# Fitting an antibody to an AraC/XylS-type helix-turn-helix protein

The surface this antibody covers is mostly helical, with a stretch rich in arginines, a small hydrophobic patch and exposed aspartates nearby. It belongs to an HTH araC/xylS-type domain-containing protein from Micrococcales, and the sequence may represent just one domain. Every structure here is computed, and every change in binding reflects a model's judgment of the interface, with nothing measured.

Target: MGRLGEPLSIDRLAAQAHMSRRTFVRAFRASTGTTPSAWIRTRRLDAARRLLETTDLSIDQVAADCGFGSAVTLRQNFASAFSTSPTDYRRRFTA

Starting antibody Fv: VH: QVQLVQSGAEVKKPGASVKLSCKASGYIFALSSMNWVRQAPGQGLEWIGRIIPGALYTSYAQKFQGRATLTADESTSTAYMELSSLRSEDTAVYFCARVNYVGPYRLFDYWGQGTLVTVSS VL: DIQMTQSPSSLSASVGDRVTITCRASQSISKKLNWYQQKPGKAPKLLIYAASTLQSGVPSRFSGSGSGTDFTLTISSLQPEDFATYYCQQDSSILATFGQGTKVEIK

Modelled complex:
């Protein structure tokens, strides 16, 4: 039985760059103006919007495919970022 | 027009690592997962894992957890699979395949040509 | 996670024969099942998705059926180019799994 997927962590990104987590976050912020966490979250939300617009995957499936772990987590992050729910967002593209 | 072109054959010794590449064209690389599937000689297809390049999100089959590492470079539309601590049982052809979404369904509609990795002492 | 069992592992058939291959999932996957064809030395090719929908360019002699746990791929009249290995694959989970394959050989 395979383990469910885990999101790339900041520790893994830092290790790929041969840096400590703290050094990596500092360098990332200096070069991009944002944190790795915020940047990853934004990218996952963008992927979620595209799946909501272009597929009929359930909200649970969208959350799993985009690395949110659960529909609850996706809804929370989506509401925080876009002031709407994934379901309401999709309805505007299918109505 | 979708095309997946994989890196060339590799010969490795047990205990080494290998890093394979899969260059994609003809679709939005960041928004579709890239999947890795292997096939040992005379054997069936075995899913290794997936990466969604835009979301920086990976999933692995339990068998490969801790040994396989999937990465992607959006600027070159290239996915990578690294497998460490190689054994003779890792001798296989390694394929990349992109996911396509049709309604509520996921499907692997385009595959790379495969890369043979041979692990021998 | 979800295990896929194909039957038979191999079969011998003649051109013109009707060929039936089955696939069983360890739990219900609705219609979230794909079929692939693979010839020696080549990558797999998608034939059928959503249990019964033919991929573009696939000949109509191929058909799929089933829902839940039991699925069938049928080739109504086997052609010389159909001698290959066939795999089912579930898409219900993000952890994709394949059946072990069914080799269709010339008799």
């Amino acid at each position: 039985m395979g383990r469910l997927g885990e999101p790339l962590s900041i520790d893994r990104l830092a290790a790929q760059a041969h840096m400590s987590r703290r050094t990596f976050v500092r360098a990332f912020r200096a070069s991009t103006g944002t944190t790795p966490s915020a940047w990853i979250r934004t990218r996952r939300l963008d992927a979620a919007r595209r799946l909501l617009e272009t597929t009929d995957l359930s909200i649970d499936q969208v959350a799993a495919d985009c690395g949110f772990g659960s529909a609850v987590t996706l809804r929370q992050n989506f509401a925080s970022a876009f002031s709407t729910s994934p379901t309401d967002y999709r309805r505007r593209f299918t109505a | 027009q979708v095309q997946l072109v994989q890196s060339g054959a590799e010969v490795k010794k047990p205990g080494a690592s290998v890093k394979l590449s899969c260059k994609a064209s003809g679709y939005i690389f960041a928004l579709s997962s890239m999947n890795w599937v292997r096939q040992a000689p005379g054997q069936g297809l075995e899913w290794i894992g997936r990466i969604i390049p835009g979301a920086l999100y990976t999933s692995y089959a339990q068998k490969f957890q801790g040994r396989a590492t999937l990465t992607a470079d959006e600027s070159t539309s290239t996915a990578y699979m690294e497998l460490s601590s190689l054994r003779s049982e890792d001798t296989a052809v390694y394929f990349c395949a992109r996911v396509n979404y049709v309604g509520p369904y996921r499907l692997f509609d385009y595959w790379g040509q495969g890369t043979l990795v041979t692990v021998s002492s | 996670d979800i295990q896929m069992t194909q039957s038979p592992s191999s079969l011998s058939a003649s051109v013109g024969d009707r060929v039936t291959i089955t696939c069983r999932a360890s739990q219900s996957i609705s219609k979230k099942l794909n079929w692939y064809q693979q010839k020696p030395g080549k990558a797999p090719k998608l034939l059928i998705y959503a249990a019964s929908t033919l991929q573009s360019g696939v000949p109509s002699r191929f058909s799929g059926s089933g829902s839940g746990t039991d699925f069938t791929l049928t080739i109504s009249s086997l052609q010389p180019e159909d001698f290959a290995t066939y795999y089912c694959q579930q898409d219900s989970s993000i952890l994709a799994t394949f059946g072990q394959g069914t080799k269709v050989e010339i008799k």

Numbering runs sequentially along each chain, without a standard antibody scheme. At the outset, the heavy-chain CDR-H2 loop lies against the target's Trp39, Arg43 and Arg44, while CDR-H3 reaches its Asp56 and Asp65. Each variant is built on, and compared with, the baseline, meaning the best design so far.

## Heavy-chain tyrosine 57 to histidine

In CDR-H2, Tyr57 rests against the target's Gly5, Arg44, Cys66 and Gly67. Can a smaller, more polar ring take its place?

The variant is a far poorer predicted binder, and the baseline stands. The model cannot place the antibody reliably, so there are no trustworthy contacts to explain the loss.

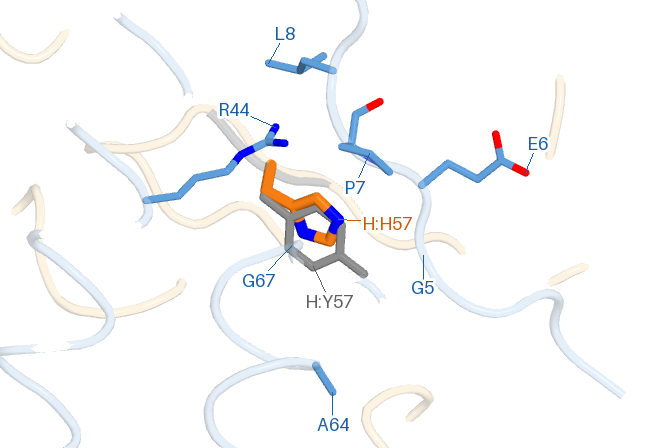
Heavy-chain tyrosine 57 to histidine, overlaid on the earlier pose near target Gly5, Arg44 and Gly67, with the old side chain gray, the new one orange and target residues blue. Here and below, any dashes link polar atoms that lie close in one sampled model; the text counts only contacts that most of the models share.

## Heavy-chain glycine 103 to leucine, light-chain leucine 95 to isoleucine

Gly103 in CDR-H3 makes a backbone-to-backbone hydrogen bond with target Asp56, while light-chain Leu95 has no lasting target contact. What follows when both change?

The pair is expected to hurt badly and is dropped. No dependable pose emerges. Leucine may crowd the close backbone approach, though neither mutation is tested alone.

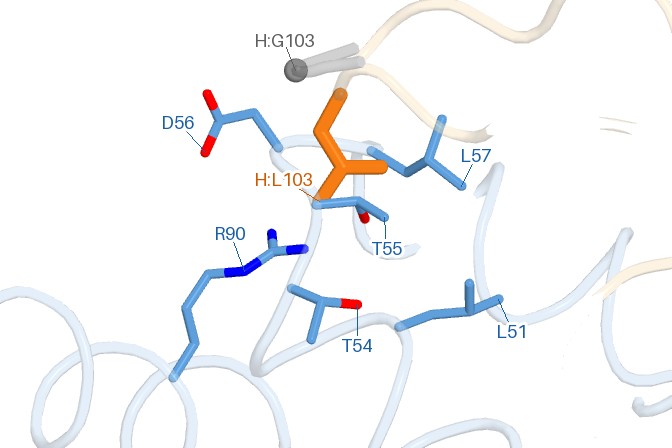
Heavy-chain glycine 103 to leucine, overlaid on the earlier pose near target Thr55, Asp56 and Leu57.

## Heavy-chain tyrosine 57 to histidine, proline 104 to lysine

Tyr57 still meets target Gly5, Arg44, Cys66 and Gly67, and Pro104 in CDR-H3 leans on target Asp56. How does histidine fare with lysine as a partner?

This variant comes out ahead in the prediction and becomes the baseline. His57 hydrogen-bonds to the backbone of target Ala64 and still touches Cys66 and Gly67, while Lys104 lies against Asp56. Since histidine alone fares so poorly, lysine makes the difference in this background, perhaps through a positive charge near the aspartate, although no salt bridge appears.

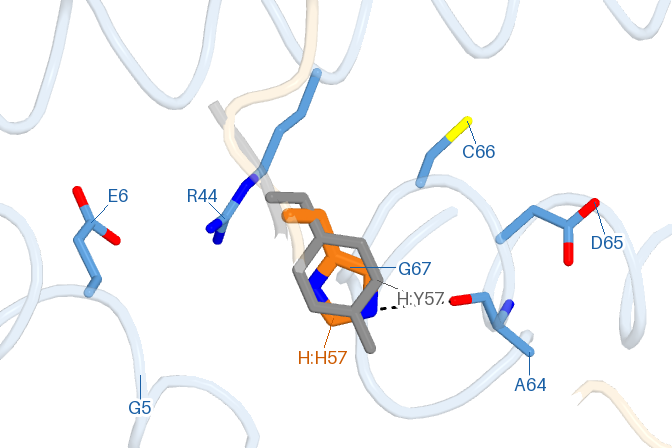
Heavy-chain tyrosine 57 to histidine beside target Ala64, Cys66 and Gly67.

## Heavy-chain leucine 31 to tyrosine

Leu31 in CDR-H1 touches target Arg50. What does an aromatic ring do here?

It is predicted to improve binding and is carried forward. Tyr31 spreads across target Asp46, Ala47 and Arg50, and heavy-chain Tyr101 regains a hydrogen bond to target Asp65. A ring with a polar tip plausibly suits this partly charged surface better than leucine does.

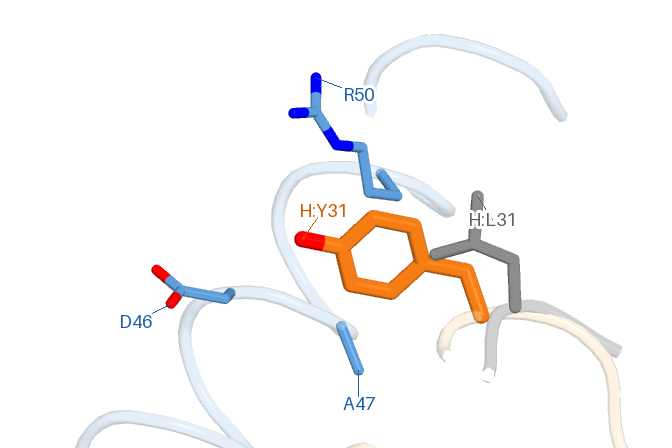
Heavy-chain leucine 31 to tyrosine beside target Asp46, Ala47 and Arg50.

## Heavy-chain tyrosine 31 to asparagine

With Tyr31 covering target Asp46, Ala47 and Arg50, what if a small amide replaces it?

Predicted affinity is about the same, so tyrosine stays. Asn31 touches and hydrogen-bonds to target Arg50, while heavy-chain Leu56 loses its backbone bond to target Ser9. A polar contact can apparently make up for reduced coverage.

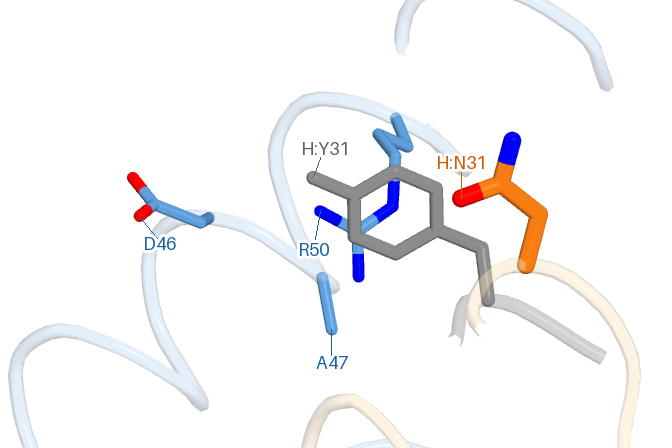
Heavy-chain tyrosine 31 to asparagine near target Asp46, Ala47 and Arg50.

## Heavy-chain arginine 50 to histidine, lysine 104 to isoleucine

The antibody's own Arg50, in CDR-H2, hydrogen-bonds to the backbone of target Asp65, and Lys104 sits against target Asp56. What happens when both are exchanged?

The variant falls far behind in the prediction and is set aside, with no reliable placement. Removing positive charges near the target's aspartates may be responsible, but the effects cannot be separated.

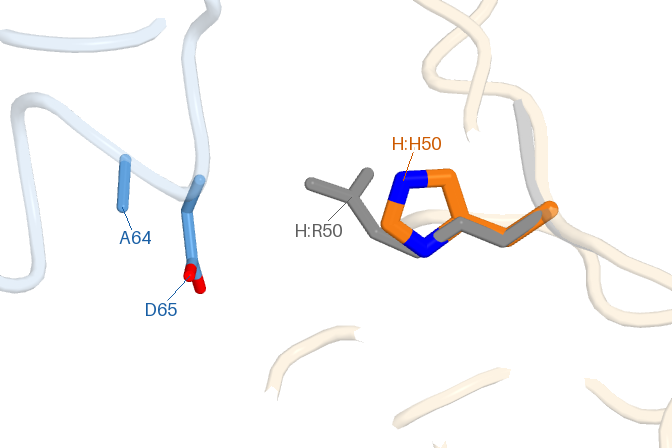
Heavy-chain arginine 50 to histidine, overlaid on the earlier pose near target Ala64 and Asp65.

## Heavy-chain glycine 54 to serine, arginine 106 to tryptophan

The backbone of Gly54 bonds to target Arg43, and Arg106 in CDR-H3 forms a salt bridge with target Asp65. Where do serine and tryptophan lead?

Predicted affinity is much lower, and neither is kept. The antibody docks differently, with Ser54 touching target Arg50 and bonding to it through its backbone, and Trp106 against target Tyr89, Arg92 and Phe93. Losing the salt bridge may unseat the original pose, though serine could contribute.

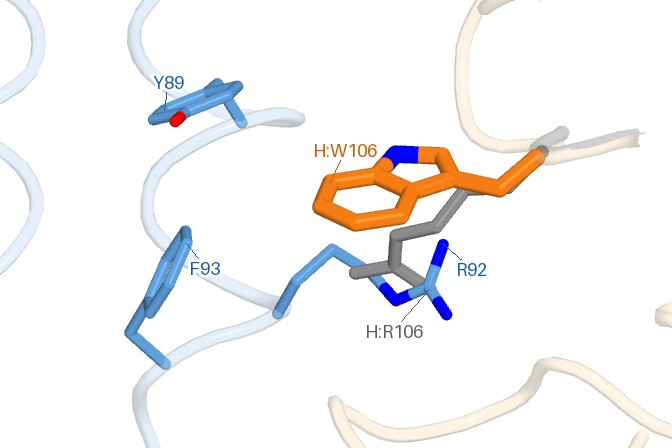
Heavy-chain arginine 106 to tryptophan near target Tyr89, Arg92 and Phe93, with the old binder overlaid on the new pose.

## Heavy-chain isoleucine 52 to leucine, valine 102 to tyrosine

Ile52 in CDR-H2 only grazes target Asp65 and Cys66, and Val102 in CDR-H3 makes no persistent target contact. Do such peripheral residues matter?

The variant is a far better predicted binder, and both mutations enter the baseline. Leu52 settles against target Cys66, while Tyr102 still makes no regular contact. Leucine may fit more snugly, or tyrosine may steady its loop, but the contacts hardly explain so large a gain.

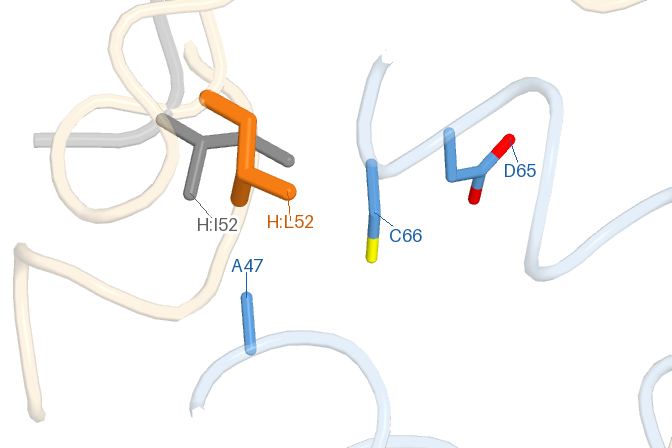
Heavy-chain isoleucine 52 to leucine near target Ala47, Asp65 and Cys66.

## Heavy-chain proline 53 to histidine

Pro53 in CDR-H2 just brushes target Arg43. What would histidine bring?

It is predicted to impair binding severely, so proline remains. The His53 backbone bonds to target Arg43 and light-chain Lys32 bonds to target Gln61, while heavy-chain Tyr31 loses touch with target Ala47. These shifts do not account for the drop. Proline's rigidity may be holding the loop in shape.

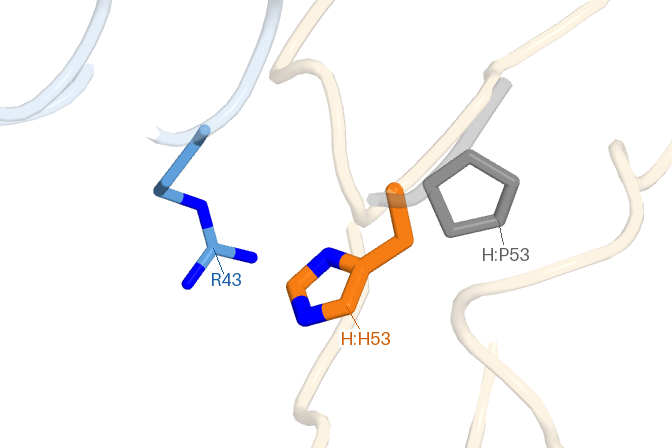
Heavy-chain proline 53 to histidine beside target Arg43.

## Heavy-chain arginine 106 to lysine

Arg106 pairs with target Asp65. Is a different positive side chain equivalent?

The prediction is essentially level, and the baseline keeps arginine. Lys106 retains the salt bridge and touches target Leu57, although heavy-chain Tyr101 loses its bond to Asp65 and light-chain Ile94 loses contact with that aspartate. Charge seems to count for more than exact shape here.

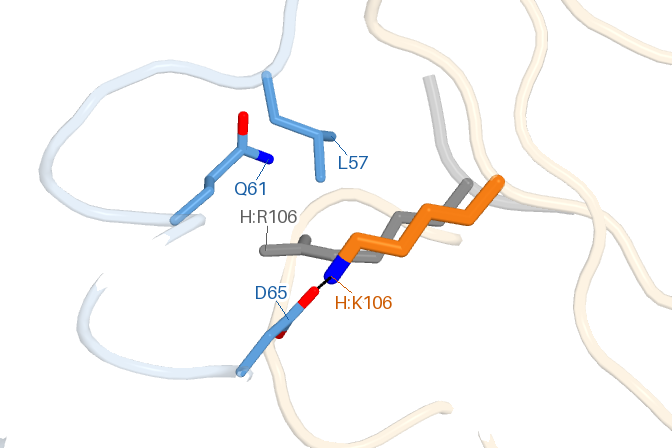
Heavy-chain arginine 106 to lysine near target Leu57, Gln61 and Asp65.

## Light-chain isoleucine 94 to asparagine

Ile94 in CDR-L3 lies against target Ala64 and Asp65. Does a polar residue suit this spot?

Asparagine is expected to hurt and is not adopted. It keeps those contacts and adds a hydrogen bond to the Ala64 backbone, but heavy-chain Arg50 and Tyr101 both lose their bonds to target Asp65. The new bond seems to come at the expense of the surrounding network.

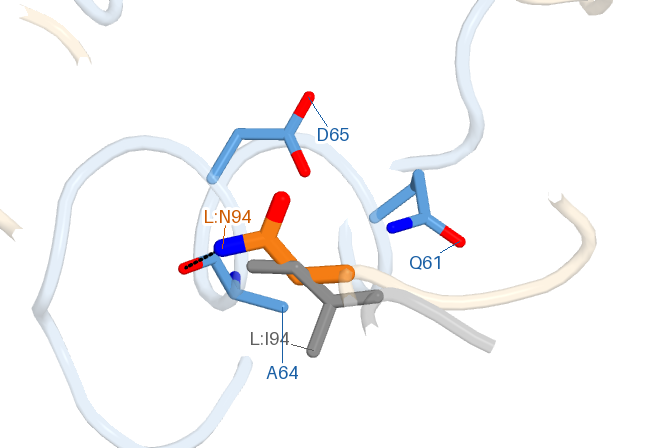
Light-chain isoleucine 94 to asparagine near target Gln61, Ala64 and Asp65.

## Heavy-chain tyrosine 31 to aspartate, light-chain isoleucine 94 to glutamate

Tyr31 now covers target Ala47 and Arg50, and Ile94 meets target Ala64 and Asp65. How are negative charges received?

Predicted affinity is lower, leaving the baseline in place. Asp31 forms a salt bridge with target Arg50, but Glu94 loses stable contact, and heavy-chain Arg50 and Tyr101 again let go of their bonds to target Asp65. Heavy-chain Pro53 and His57 gain contacts with target Arg43 and Asp65, respectively. Repulsion between Glu94 and Asp65 is a plausible cause, though it is not isolated.

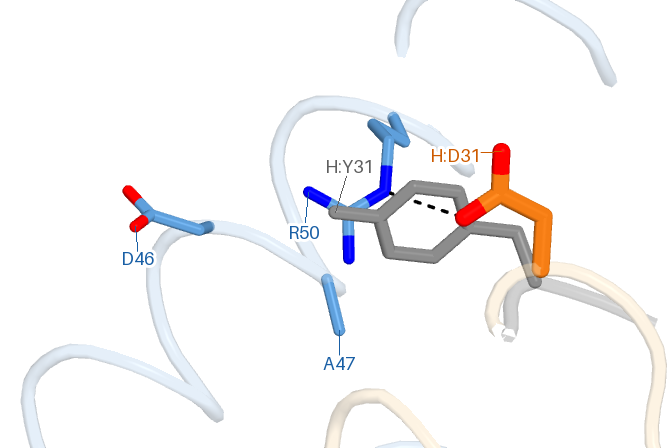
Heavy-chain tyrosine 31 to aspartate near target Asp46, Ala47 and Arg50.

## Heavy-chain leucine 56 to glycine

Leu56 in CDR-H2 rests on target Trp39, and its backbone bonds to target Ser9 and Arg44. Is the side chain needed?

The glycine variant is a poorer predicted binder and is discarded. Gly56 merely skims target Glu6 and Leu8, and neighboring heavy-chain Ala55 loses its backbone bond to target Arg44. Hydrophobic contact with Trp39 probably helps position the backbone for bonding.

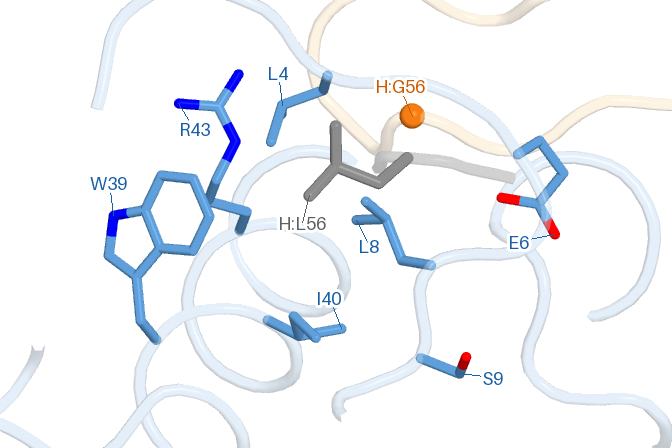
Heavy-chain leucine 56 to glycine near target Glu6, Leu8, Ser9 and Trp39.

## Heavy-chain isoleucine 28 to threonine, leucine 52 to phenylalanine

Ile28 in CDR-H1 lies at the fringe of target Arg50, and Leu52 touches target Cys66. What comes of a polar residue at the first and a ring at the second?

Predicted binding hardly moves, so neither is retained. Thr28 stays at the fringe, while Phe52 meets target Ala47, Leu51 and Asp65. There appears to be room for a larger hydrophobic group, without a net benefit in this pairing.

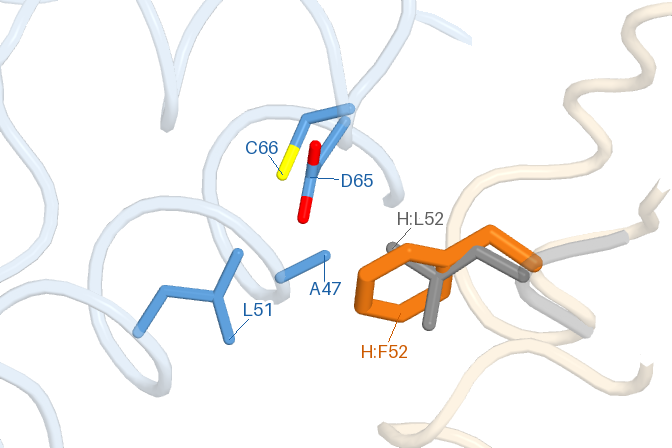
Heavy-chain leucine 52 to phenylalanine near target Ala47, Leu51, Asp65 and Cys66.

## Heavy-chain histidine 57 to tyrosine, light-chain isoleucine 94 to tyrosine

His57 bonds to the backbone of target Ala64 and touches Cys66 and Gly67, while Ile94 contacts target Ala64 and Asp65. What do tyrosines do at both sites?

The variant comes out behind in the prediction and goes no further. Tyr57 keeps histidine's contacts and adds target Arg44 and Asp65, and Tyr94 keeps isoleucine's. Despite further contacts from heavy-chain Leu56 and Arg106, heavy-chain Arg50 loses its bond to target Asp65. The rings may crowd that region, but neither can be blamed alone.

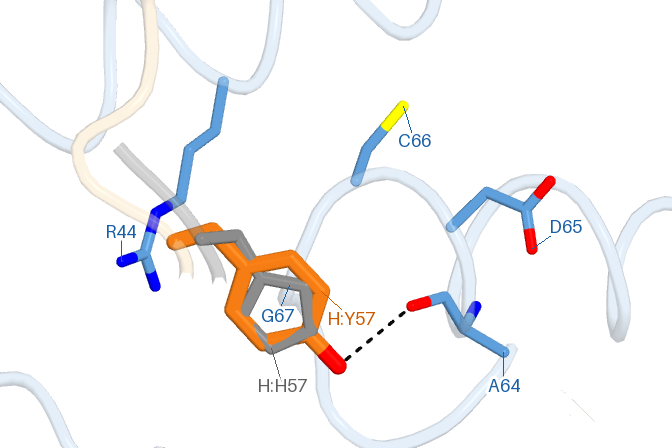
Heavy-chain histidine 57 to tyrosine near target Arg44, Ala64, Asp65, Cys66 and Gly67.

## Heavy-chain glycine 54 to leucine, leucine 56 to isoleucine

Gly54 bonds through its backbone to target Arg43, and Leu56 engages target Ser9, Trp39 and Arg44. How does the loop respond to this pair?

Predicted affinity is roughly unchanged, as is the baseline. Leu54 keeps the backbone bond and reaches target Asp46 and Ala47, while heavy-chain Tyr31 loses Ala47. Ile56 touches target Trp39 and Arg43 and still bonds to Arg44, though not Ser9. Gains and losses seem to cancel.

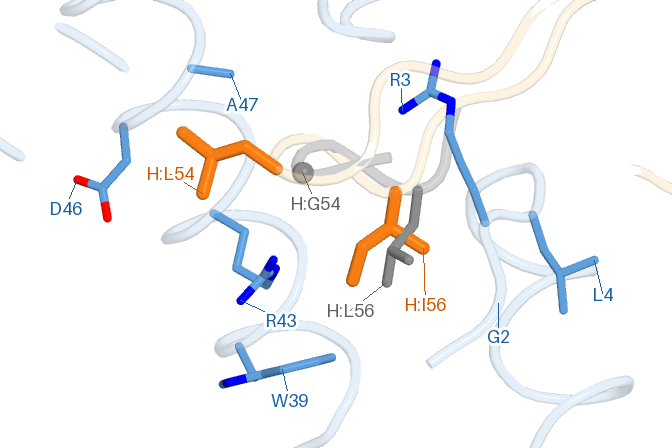
Heavy-chain glycine 54 to leucine and leucine 56 to isoleucine near target Trp39, Arg43, Asp46 and Ala47.

## Heavy-chain arginine 50 to asparagine

Heavy-chain Arg50 reaches the backbone of target Asp65. Can a shorter, neutral hydrogen-bond donor do that job?

The mutation is predicted to impair binding, and arginine stays. Asn50 has no sustained target contact, and heavy-chain Tyr101 loses its bond to target Asp65, although light-chain Lys32 gains one to target Gln61. Arginine's reach, and perhaps its charge, appears to matter.

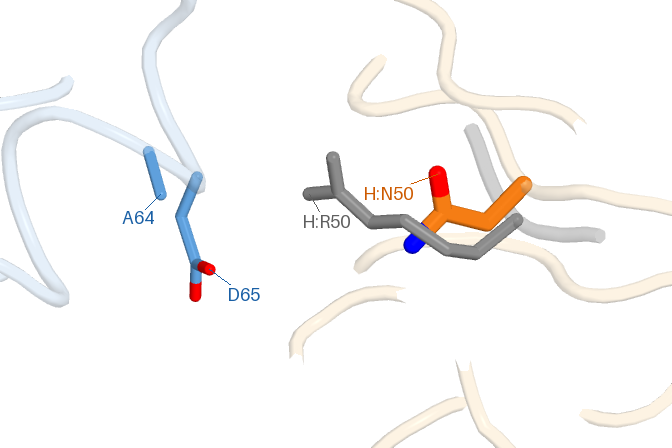
Heavy-chain arginine 50 to asparagine near target Ala64 and Asp65.

## Heavy-chain proline 53 to isoleucine, light-chain lysine 32 to histidine

Pro53 makes only glancing contact with target Arg43, as does Lys32 in CDR-L1 with target Gln61. What if both are replaced?

The variant is a much poorer predicted binder, lacks a convincing pose and is not kept. This fits a structural role for proline, though the light-chain mutation may share responsibility.

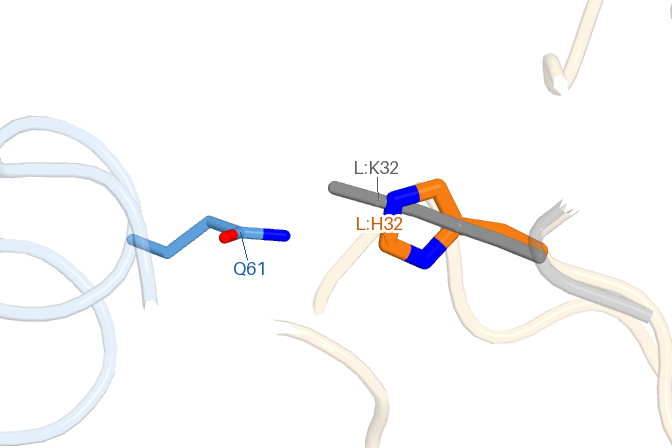
Light-chain lysine 32 to histidine, overlaid on the earlier pose near target Gln61.

## What this target wants from a binder

The best design is the baseline formed when Leu52 and Tyr102 join Tyr31, His57 and Lys104, all on the heavy chain. It is a far better predicted binder than the start, with a confidently modelled interface.

Final design: VH: QVQLVQSGAEVKKPGASVKLSCKASGYIFAYSSMNWVRQAPGQGLEWIGRILPGALHTSYAQKFQGRATLTADESTSTAYMELSSLRSEDTAVYFCARVNYYGKYRLFDYWGQGTLVTVSS VL: DIQMTQSPSSLSASVGDRVTITCRASQSISKKLNWYQQKPGKAPKLLIYAASTLQSGVPSRFSGSGSGTDFTLTISSLQPEDFATYYCQQDSSILATFGQGTKVEIK

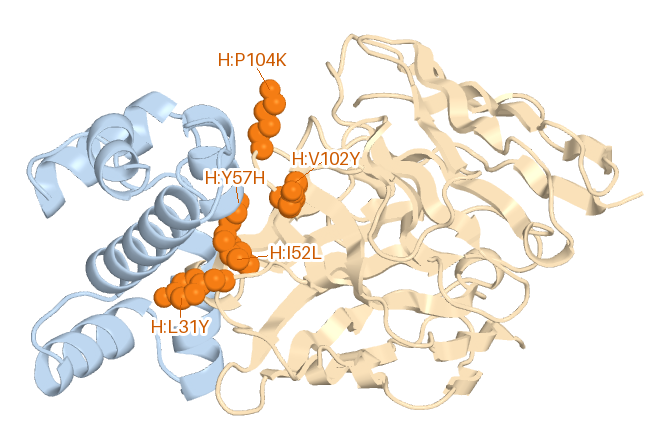
The whole final complex, with the target pale blue, the binder pale orange and side chains that differ from the start as orange spheres.

Around target Asp65, the predictions favor arginine at heavy-chain 50, arginine or lysine at heavy-chain 106, and isoleucine at light-chain 94. Heavy-chain Tyr101 bonds to the same aspartate and covers target Leu51, Thr55 and Leu57. At target Asp56, the favored arrangement has heavy-chain Gly103 pairing backbones and Lys104 alongside, the lysine accompanied by heavy-chain His57 at target Ala64.

Along the arginine-rich helix, the predictions favor CDR-H2 backbone bonds to target Arg43 and Arg44, with heavy-chain Pro53 retained, leucine or isoleucine at heavy-chain 56 on target Trp39, and framework Glu74 paired with target Arg43. Heavy-chain 31 suits tyrosine or asparagine facing target Arg50. Heavy-chain 52 accepts leucine or phenylalanine, in both cases with Tyr102 present.

The predictions disfavor replacing heavy-chain Pro53, stripping the side chain from heavy-chain 56, removing positive charge near the target's aspartates, and the polar or bulky replacements tried at light-chain 94. An added hydrogen bond or salt bridge is not expected to help when it comes with the loss of heavy-chain Arg50's hold on target Asp65.